# A nanobody against the methyltransferase subunit TRM112

The target, TRM112 from Microbotryomycetes: MVRLITHNLLSCPSKLCSYPTNFPLQFRNVSRIELIDQDFNEDFVRGFLSRLEWHALCTSAQQLGDTSLPTERPDFDDPQAVPLDLIQKLHHVLLEIVVMDGEMVCPSPACGHIFLIKDSIPNMVRSFSSPSFIIHHSPSR

The starting nanobody: QVQLQESGGGLVQPGGSLRLSCAASGSVSGIFKMGWYRQPPGKQREWVATIRKSGGTQYADSVKGRFAISRDNAKNTVYLQMNDLKPEDTAVYYCNAIQLFSDSWGQGTQVTVSS

Folding the sequences together gives this model.
Amino acid sequence: MVRLITHNLLSCPSKLCSYPTNFPLQFRNVSRIELIDQDFNEDFVRGFLSRLEWHALCTSAQQLGDTSLPTERPDFDDPQAVPLDLIQKLHHVLLEIVVMDGEMVCPSPACGHIFLIKDSIPNMVRSFSSPSFIIHHSPSR
Amino acid sequence: QVQLQESGGGLVQPGGSLRLSCAASGSVSGIFKMGWYRQPPGKQREWVATIRKSGGTQYADSVKGRFAISRDNAKNTVYLQMNDLKPEDTAVYYCNAIQLFSDSWGQGTQVTVSS
């Protein structure tokens, strides 16, 4: 499933580009979004904050139509001190919004590869003998 | 935009009961789920219960078996039945509604449990 939690960890697998210029993948021509109900898990979200690429999340959420996230990265140094309002919002944005149909585009000018999303399955074909999603991202800390 | 109005808070003795109401108005057709949260004195807001549009419910461990969330779809109103109240349930109780790209909060209603 293409959710923003997964998208936050994805970079373009092309050998024409490398992290960080191939991150984040840009949403384009998104034609279908669905909601999935996830039980609220406060501890999971607080535990993810250290790995969260905030600016990538804001950019991708805006591309899907959500402009409500603060543009400056909140202070996540103490995950337990983060207000519950923000934790509940992040639970919803990261886990409950599913991109069903659309495109993800590599932001690297030298690459620009387009990954089609159909039924929430992206076409990430770069290694034809063993295609896989490549988590190619470092926490900002 | 969704507006939420909580009501039904008050002062109650330990072991007593209260029923909170949250009336939703405005653009209510897009509500995905609603919930109750509370903020005890001097503490962070904490999650209490959630009801999804389909009627499924989830509760925090501290309130399971004592609290029940329900919904009247005709009135766009969500209820929190609170039984066997304890002093640690003292808090401002907030209603929340979640839509695709937004969430809405009420202004809260005070619940005080003391002898």

Numbering runs sequentially along each chain. The site combines an acidic target loop (Asp37 to Phe40), nonpolar strand residues (Leu35, Ile97), a helical face carrying Gln88, His92 and Glu96, and a patch from Leu64 to Asp66. All structures and binding effects here are computed, and none is measured. Each mutant is made from the best design so far, the baseline, and compared with it.

## The contacts of the three CDRs

We begin with p.Gln58Glu/p.Gln99Gly. The binder's Gln58, in CDR2, lies against target Asp39 and hydrogen-bonds to the Phe40 backbone, while the backbone of its Gln99, in CDR3, bonds to target His92. Relative to the baseline, predicted binding deteriorates sharply. No reliable pose emerges; glutamate may repel Asp39, and glycine may loosen CDR3.

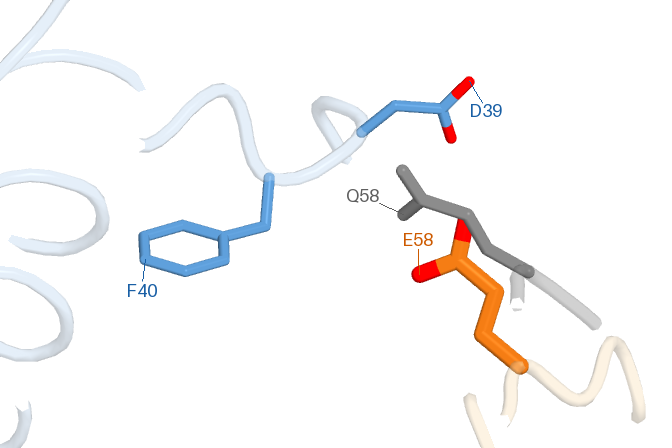
The p.Gln58Glu change beside target Asp39 and Phe40, with the old side chain gray, the new one orange and target residues blue. The close-ups each come from a single predicted structure, whose polar contacts are dashed; the text counts only contacts that most of the models share.

In p.Phe32Leu/p.Arg52Asn, the original CDR1 phenylalanine touches target Leu35, Asp37, His92 and Glu96, and the CDR2 arginine forms salt bridges with Asp37 and Asp39. The changes seem to hurt badly in the prediction. The model cannot place the binder with confidence, perhaps because ring and charge go together.

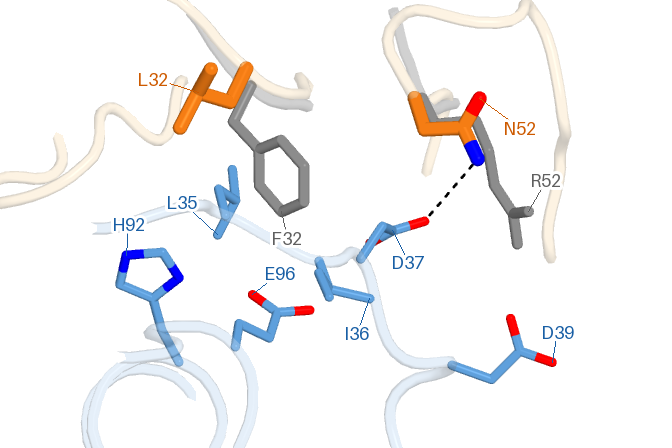
The p.Phe32Leu/p.Arg52Asn changes near target Leu35, Asp37, Asp39 and His92.

With p.Phe32Val/p.Leu100Ser, the same ring is replaced along with a CDR3 leucine that rests on target Leu35 and Ile97 and bonds through its backbone to His92. This mutant is predicted to bind far more loosely. Its pose is again uncertain; both smaller side chains probably cover less nonpolar surface.

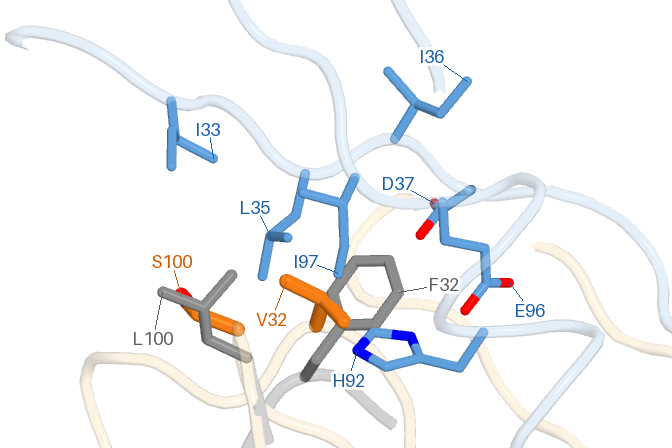
The p.Phe32Val/p.Leu100Ser changes near target Leu35, His92 and Ile97.

Next, p.Gln58Phe/p.Phe101His alters the binder's contact with Asp39 and Phe40, plus a CDR3 ring lying on target Leu64, Gly65, Asp66 and Ile97. Predicted binding falls steeply. There is no dependable pose to inspect, but phenylalanine cannot make glutamine's hydrogen bond, and histidine may be too polar for its patch.

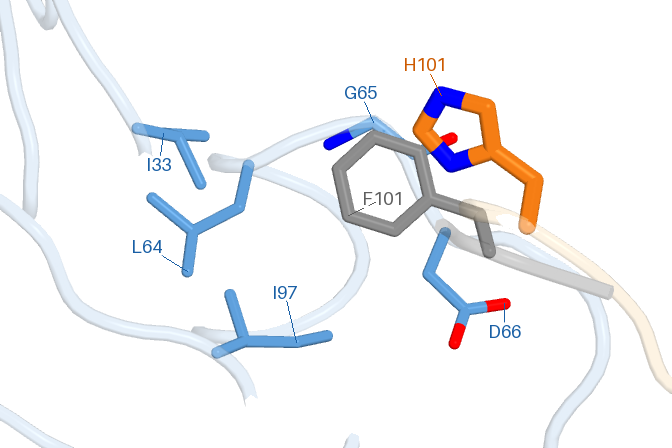
The p.Phe101His change, laid onto the earlier design's pose, near target Leu64, Gly65, Asp66 and Ile97.

The mutant p.Arg52Lys/p.Phe101Tyr revisits the binder's bridges to Asp37 and Asp39 and its ring beside Leu64. The changes seem to do next to nothing to computed binding, so the baseline stays. Lysine keeps both bridges, and tyrosine keeps the packing while adding a hydrogen bond to the target's Leu64 backbone. The essential chemistry apparently survives at both positions.

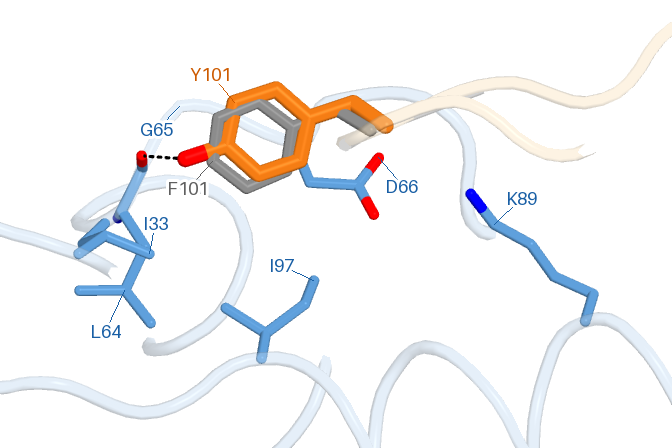
The p.Phe101Tyr change near target Leu64, Gly65, Asp66 and Ile97.

## The His92 helix and its neighbors

In p.Phe32Tyr/p.Asp103Trp, the binder's Phe32 starts between Leu35 and His92, and its Asp103, in CDR3, only grazes target Asp85, Gln88 and Lys89. The mutant is expected to bind much more weakly. Tyrosine hydrogen-bonds to His92 and Glu96 but stops packing against Asp37 and Glu96, while tryptophan settles on Gln88, Lys89 and His92. Binder Ile98 loses target Gln88, and Phe101 loses its backbone bond to target Lys89, so the added bulk may displace CDR3.

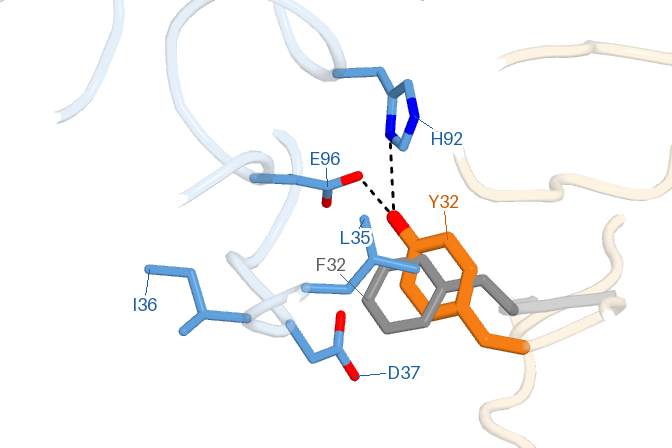
The p.Phe32Tyr change near target Leu35, Asp37, His92 and Glu96.

For p.Gly56Lys/p.Gln99Met, the CDR2 glycine has no lasting contact, and the glutamine offers only its backbone to target His92. Predicted binding improves, and this becomes the baseline. Lys56 forms a salt bridge with target Asp39, while Met99 retains the backbone bond. Positive charge beside an acidic loop is a plausible reason, though the changes are not separated.

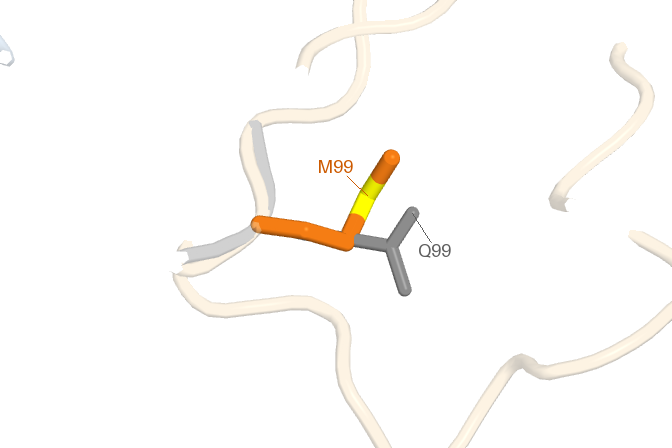
The p.Gln99Met change, with no target residue close enough to be drawn.

Then p.Met99His/p.Leu100Phe replaces two binder residues whose backbones bond to target His92, the leucine also touching Leu35. In the model, the changes appear to do serious harm. Phe100 keeps its bond and reaches target Ile33 as well as Leu35, but His99 loses steady contact and binder Lys33 loses its salt bridge to target Asp37. The larger ring may shift the loop.

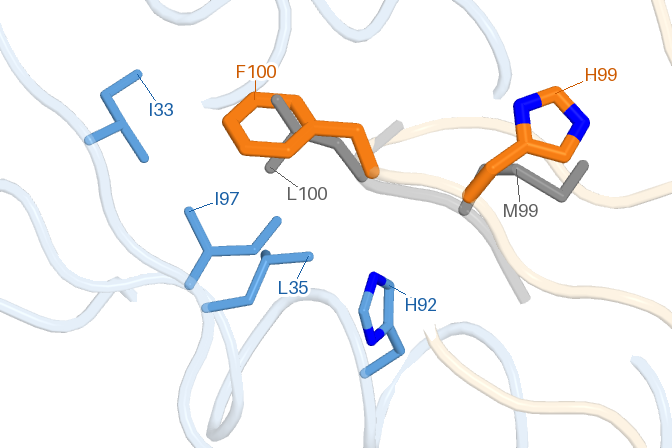
The p.Met99His/p.Leu100Phe changes near target Ile33, Leu35, His92 and Ile97.

In p.Ser29Asp/p.Ile98Thr, the CDR1 serine has no stable partner, and the CDR3 isoleucine leans on target Gln88 and His92. This mutant is predicted to bind more tightly and is carried forward. Asp29 also lacks a steady contact, and Thr98 touches only His92. Elsewhere, binder Arg52 gains bonds to target Glu96 and the Gln38 backbone, and Ser54 gains one to Asp37. Binder Phe32 and Lys33 release Asp37, and Lys33 releases Gln38 too. This rearrangement may matter, since the changed residues' own contacts do not explain the gain.

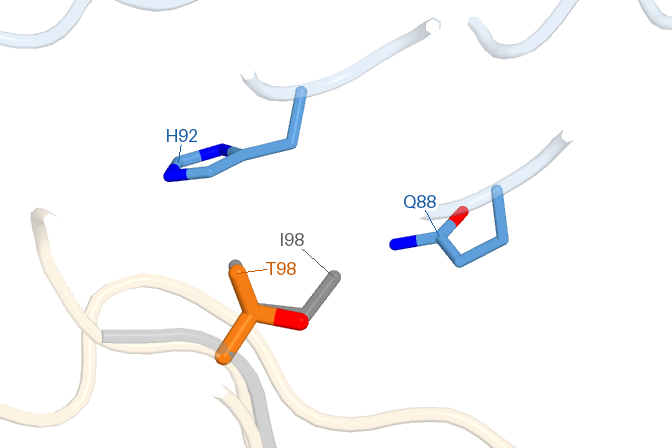
The p.Ile98Thr change beside target Gln88 and His92.

With p.Lys33Arg/p.Met99Gln, the CDR1 lysine starts out both packed against and paired with target Glu96, and the methionine's backbone bonds to His92. Predicted binding deteriorates greatly. Arginine keeps the salt bridge without the packing, Gln99 keeps the backbone bond, and binder Phe101 regains its bond to target Lys89. Such small differences hardly account for the loss.

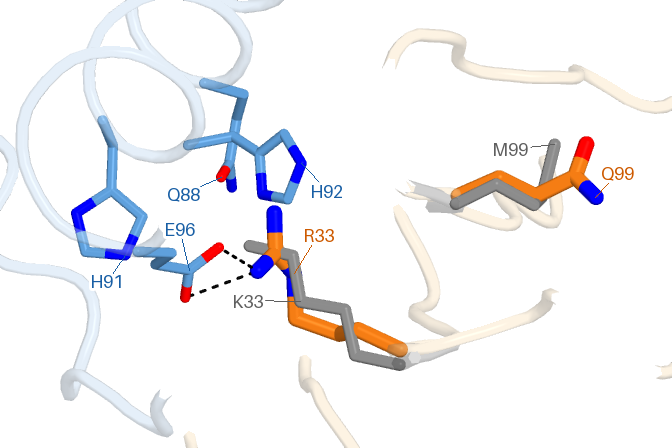
The p.Lys33Arg/p.Met99Gln changes near target His92 and Glu96.

## The Leu64 patch and the acidic loop

The mutant p.Phe101Tyr/p.Ser102Gly changes the binder's ring on the Leu64 patch and a neighboring serine with no steady contact. The changes seem to make little difference to predicted binding and are not kept. Tyrosine again preserves the packing and bonds to the Leu64 backbone, while glycine just brushes target Ser68. The hydroxyl looks tolerated, with no evident benefit.

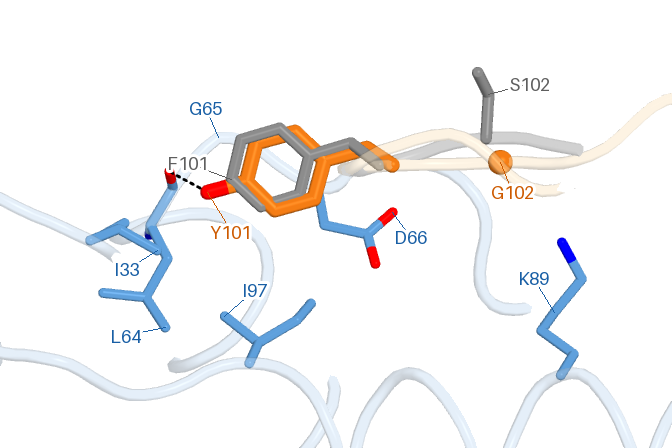
The p.Phe101Tyr/p.Ser102Gly changes near target Leu64, Asp66 and Ile97.

In p.Arg52Tyr/p.Thr57Ile, the binder's arginine now bridges to target Asp37 and Glu96 and bonds to the Gln38 backbone; the CDR2 threonine has no regular partner. The mutant is expected to bind more tightly and becomes the baseline. Tyr52 rests on Asp37 and hydrogen-bonds to Glu96 and the Gln38 backbone, while Ile57 makes no steady contact. A rigid ring with a polar tip apparently can replace the charge, although Ile57 might contribute indirectly.

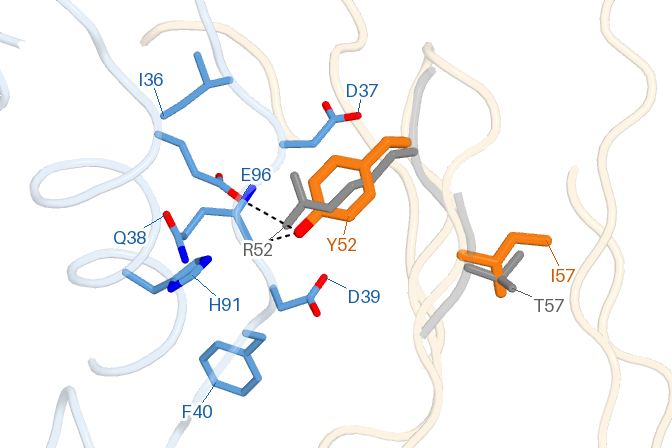
The p.Arg52Tyr/p.Thr57Ile changes near target Asp37, Gln38 and Glu96.

Next, p.Lys56Phe/p.Phe101Ser replaces the binder's lysine, which touches Asp37 and pairs with Asp39, and its ring on the Leu64 patch. Predicted binding drops heavily. Phe56 touches both aspartates without a salt bridge, Ser101 reaches only Asp66, and binder Asp103 loses a hydrogen bond to target Gln88. Lost charge pairing and lost packing could each be responsible.

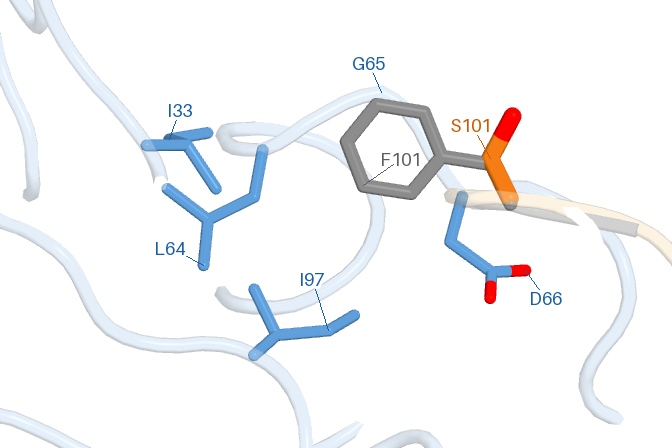
The p.Phe101Ser change near target Leu64, Gly65, Asp66 and Ile97.

In p.Phe32Pro/p.Phe101Leu, one binder ring currently covers target Leu35, Ile36, His92 and Glu96, and the other the Leu64 patch. The changes seem very damaging to modelled binding. Proline retains only Leu35, and leucine only Leu64 and Gly65. Binder Tyr52 picks up Leu35, Leu100 trades target Ile97 for Ile33 and Glu34, and Asp103 again loses Gln88. Nonpolar character alone seems insufficient without the rings' breadth.

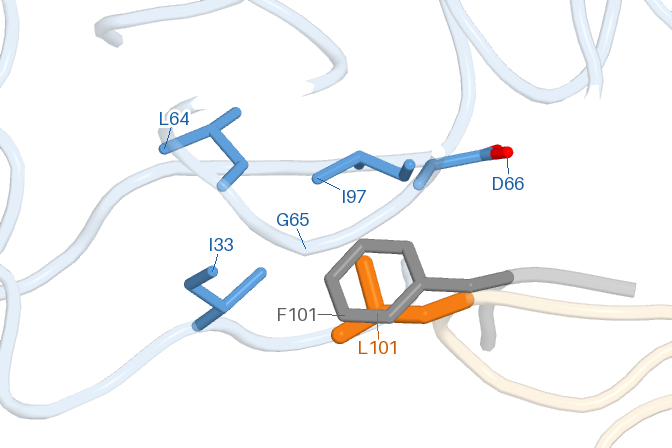
The p.Phe101Leu change near target Leu64, Gly65, Asp66 and Ile97.

For p.Ser54Tyr/p.Phe101Arg, the CDR2 serine hydrogen-bonds to target Asp37, and the phenylalanine spans Leu64 to Asp66 and Ile97. The mutant is predicted to bind more loosely. Tyr54 has no steady contact. Arg101 touches Gly65 and Asp66 and bonds to the Leu64 backbone, but no longer packs against Leu64 or Ile97. Binder Gln44 gains a bond to the target's Ala81 backbone, which apparently cannot offset these losses.

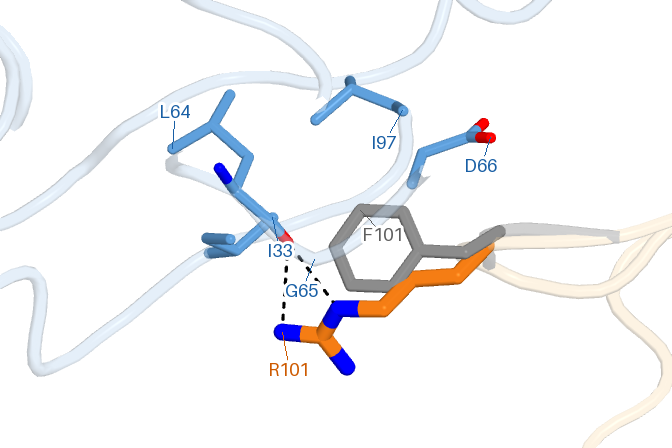
The p.Phe101Arg change near target Leu64, Gly65, Asp66 and Ile97.

With p.Tyr52Lys/p.Leu100Trp, the binder gives up the tyrosine linking Asp37, Gln38 and Glu96 and the leucine on Leu35 and Ile97. Predicted binding deteriorates severely. Lysine bridges to Asp37 and Asp39, and tryptophan trades Ile97 for target Ile33. Binder Phe101 regains its Lys89 bond, but Lys33 stops packing on Glu96 and Asp103 loses Gln88. Lysine was tolerated in an earlier background, so I suspect tryptophan's bulk, though losing tyrosine may also count.

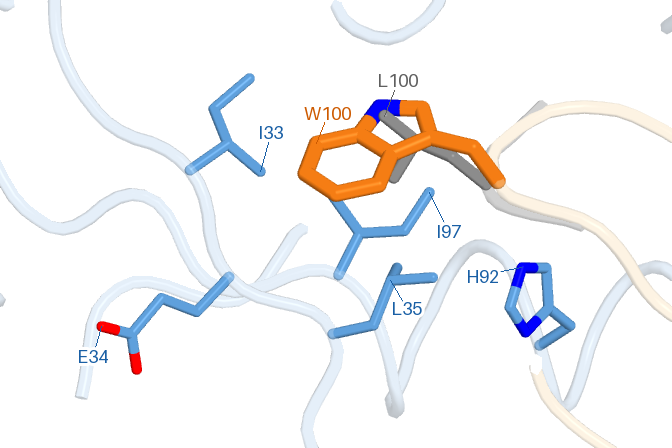
The p.Leu100Trp change near target Ile33, Leu35, His92 and Ile97.

## What the target favors

The best design carries p.Ser29Asp/p.Arg52Tyr/p.Gly56Lys/p.Thr57Ile/p.Ile98Thr/p.Gln99Met and is predicted to bind far better than the start, with a confidently modelled interface.

Its sequence: QVQLQESGGGLVQPGGSLRLSCAASGSVDGIFKMGWYRQPPGKQREWVATIYKSGKIQYADSVKGRFAISRDNAKNTVYLQMNDLKPEDTAVYYCNATMLFSDSWGQGTQVTVSS

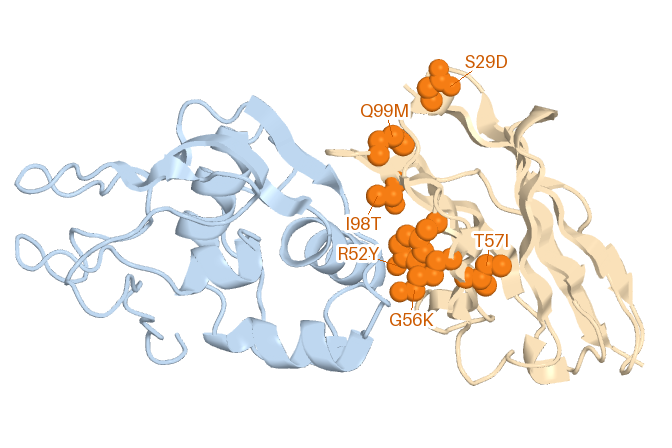
The final complex, with the target pale blue, the binder pale orange and side chains that differ from the start as orange spheres.

Since every mutant pairs two changes, preferences at single positions are inferences. The predictions favor three hydrophobic anchors on the binder: Phe32 between target Leu35 and His92, Leu100 on Leu35 and Ile97, and phenylalanine or tyrosine at 101 on the Leu64 patch.

Around the target's acidic residues, they favor hydrogen-bond donors and selected positive charges: the binder's Lys33 at Glu96, Tyr52 and Ser54 at Asp37, Lys56 at Asp39, and Gln58 at the Phe40 backbone. Along the helix, the binder's Thr98 and the backbones of Met99 and Leu100 hold target His92, while Asp103 bonds to Gln88. Framework residues Tyr37, Arg45, Trp47 and Trp105, never varied, add contacts with target Leu84, Asp85 and Phe40.

The predictions argue against replacing Phe32, making position 100 smaller or bulkier, removing the six-membered ring at 101, or putting an acid beside target Asp39. Extra contacts alone do not guarantee better predicted binding, especially when they disturb existing ones.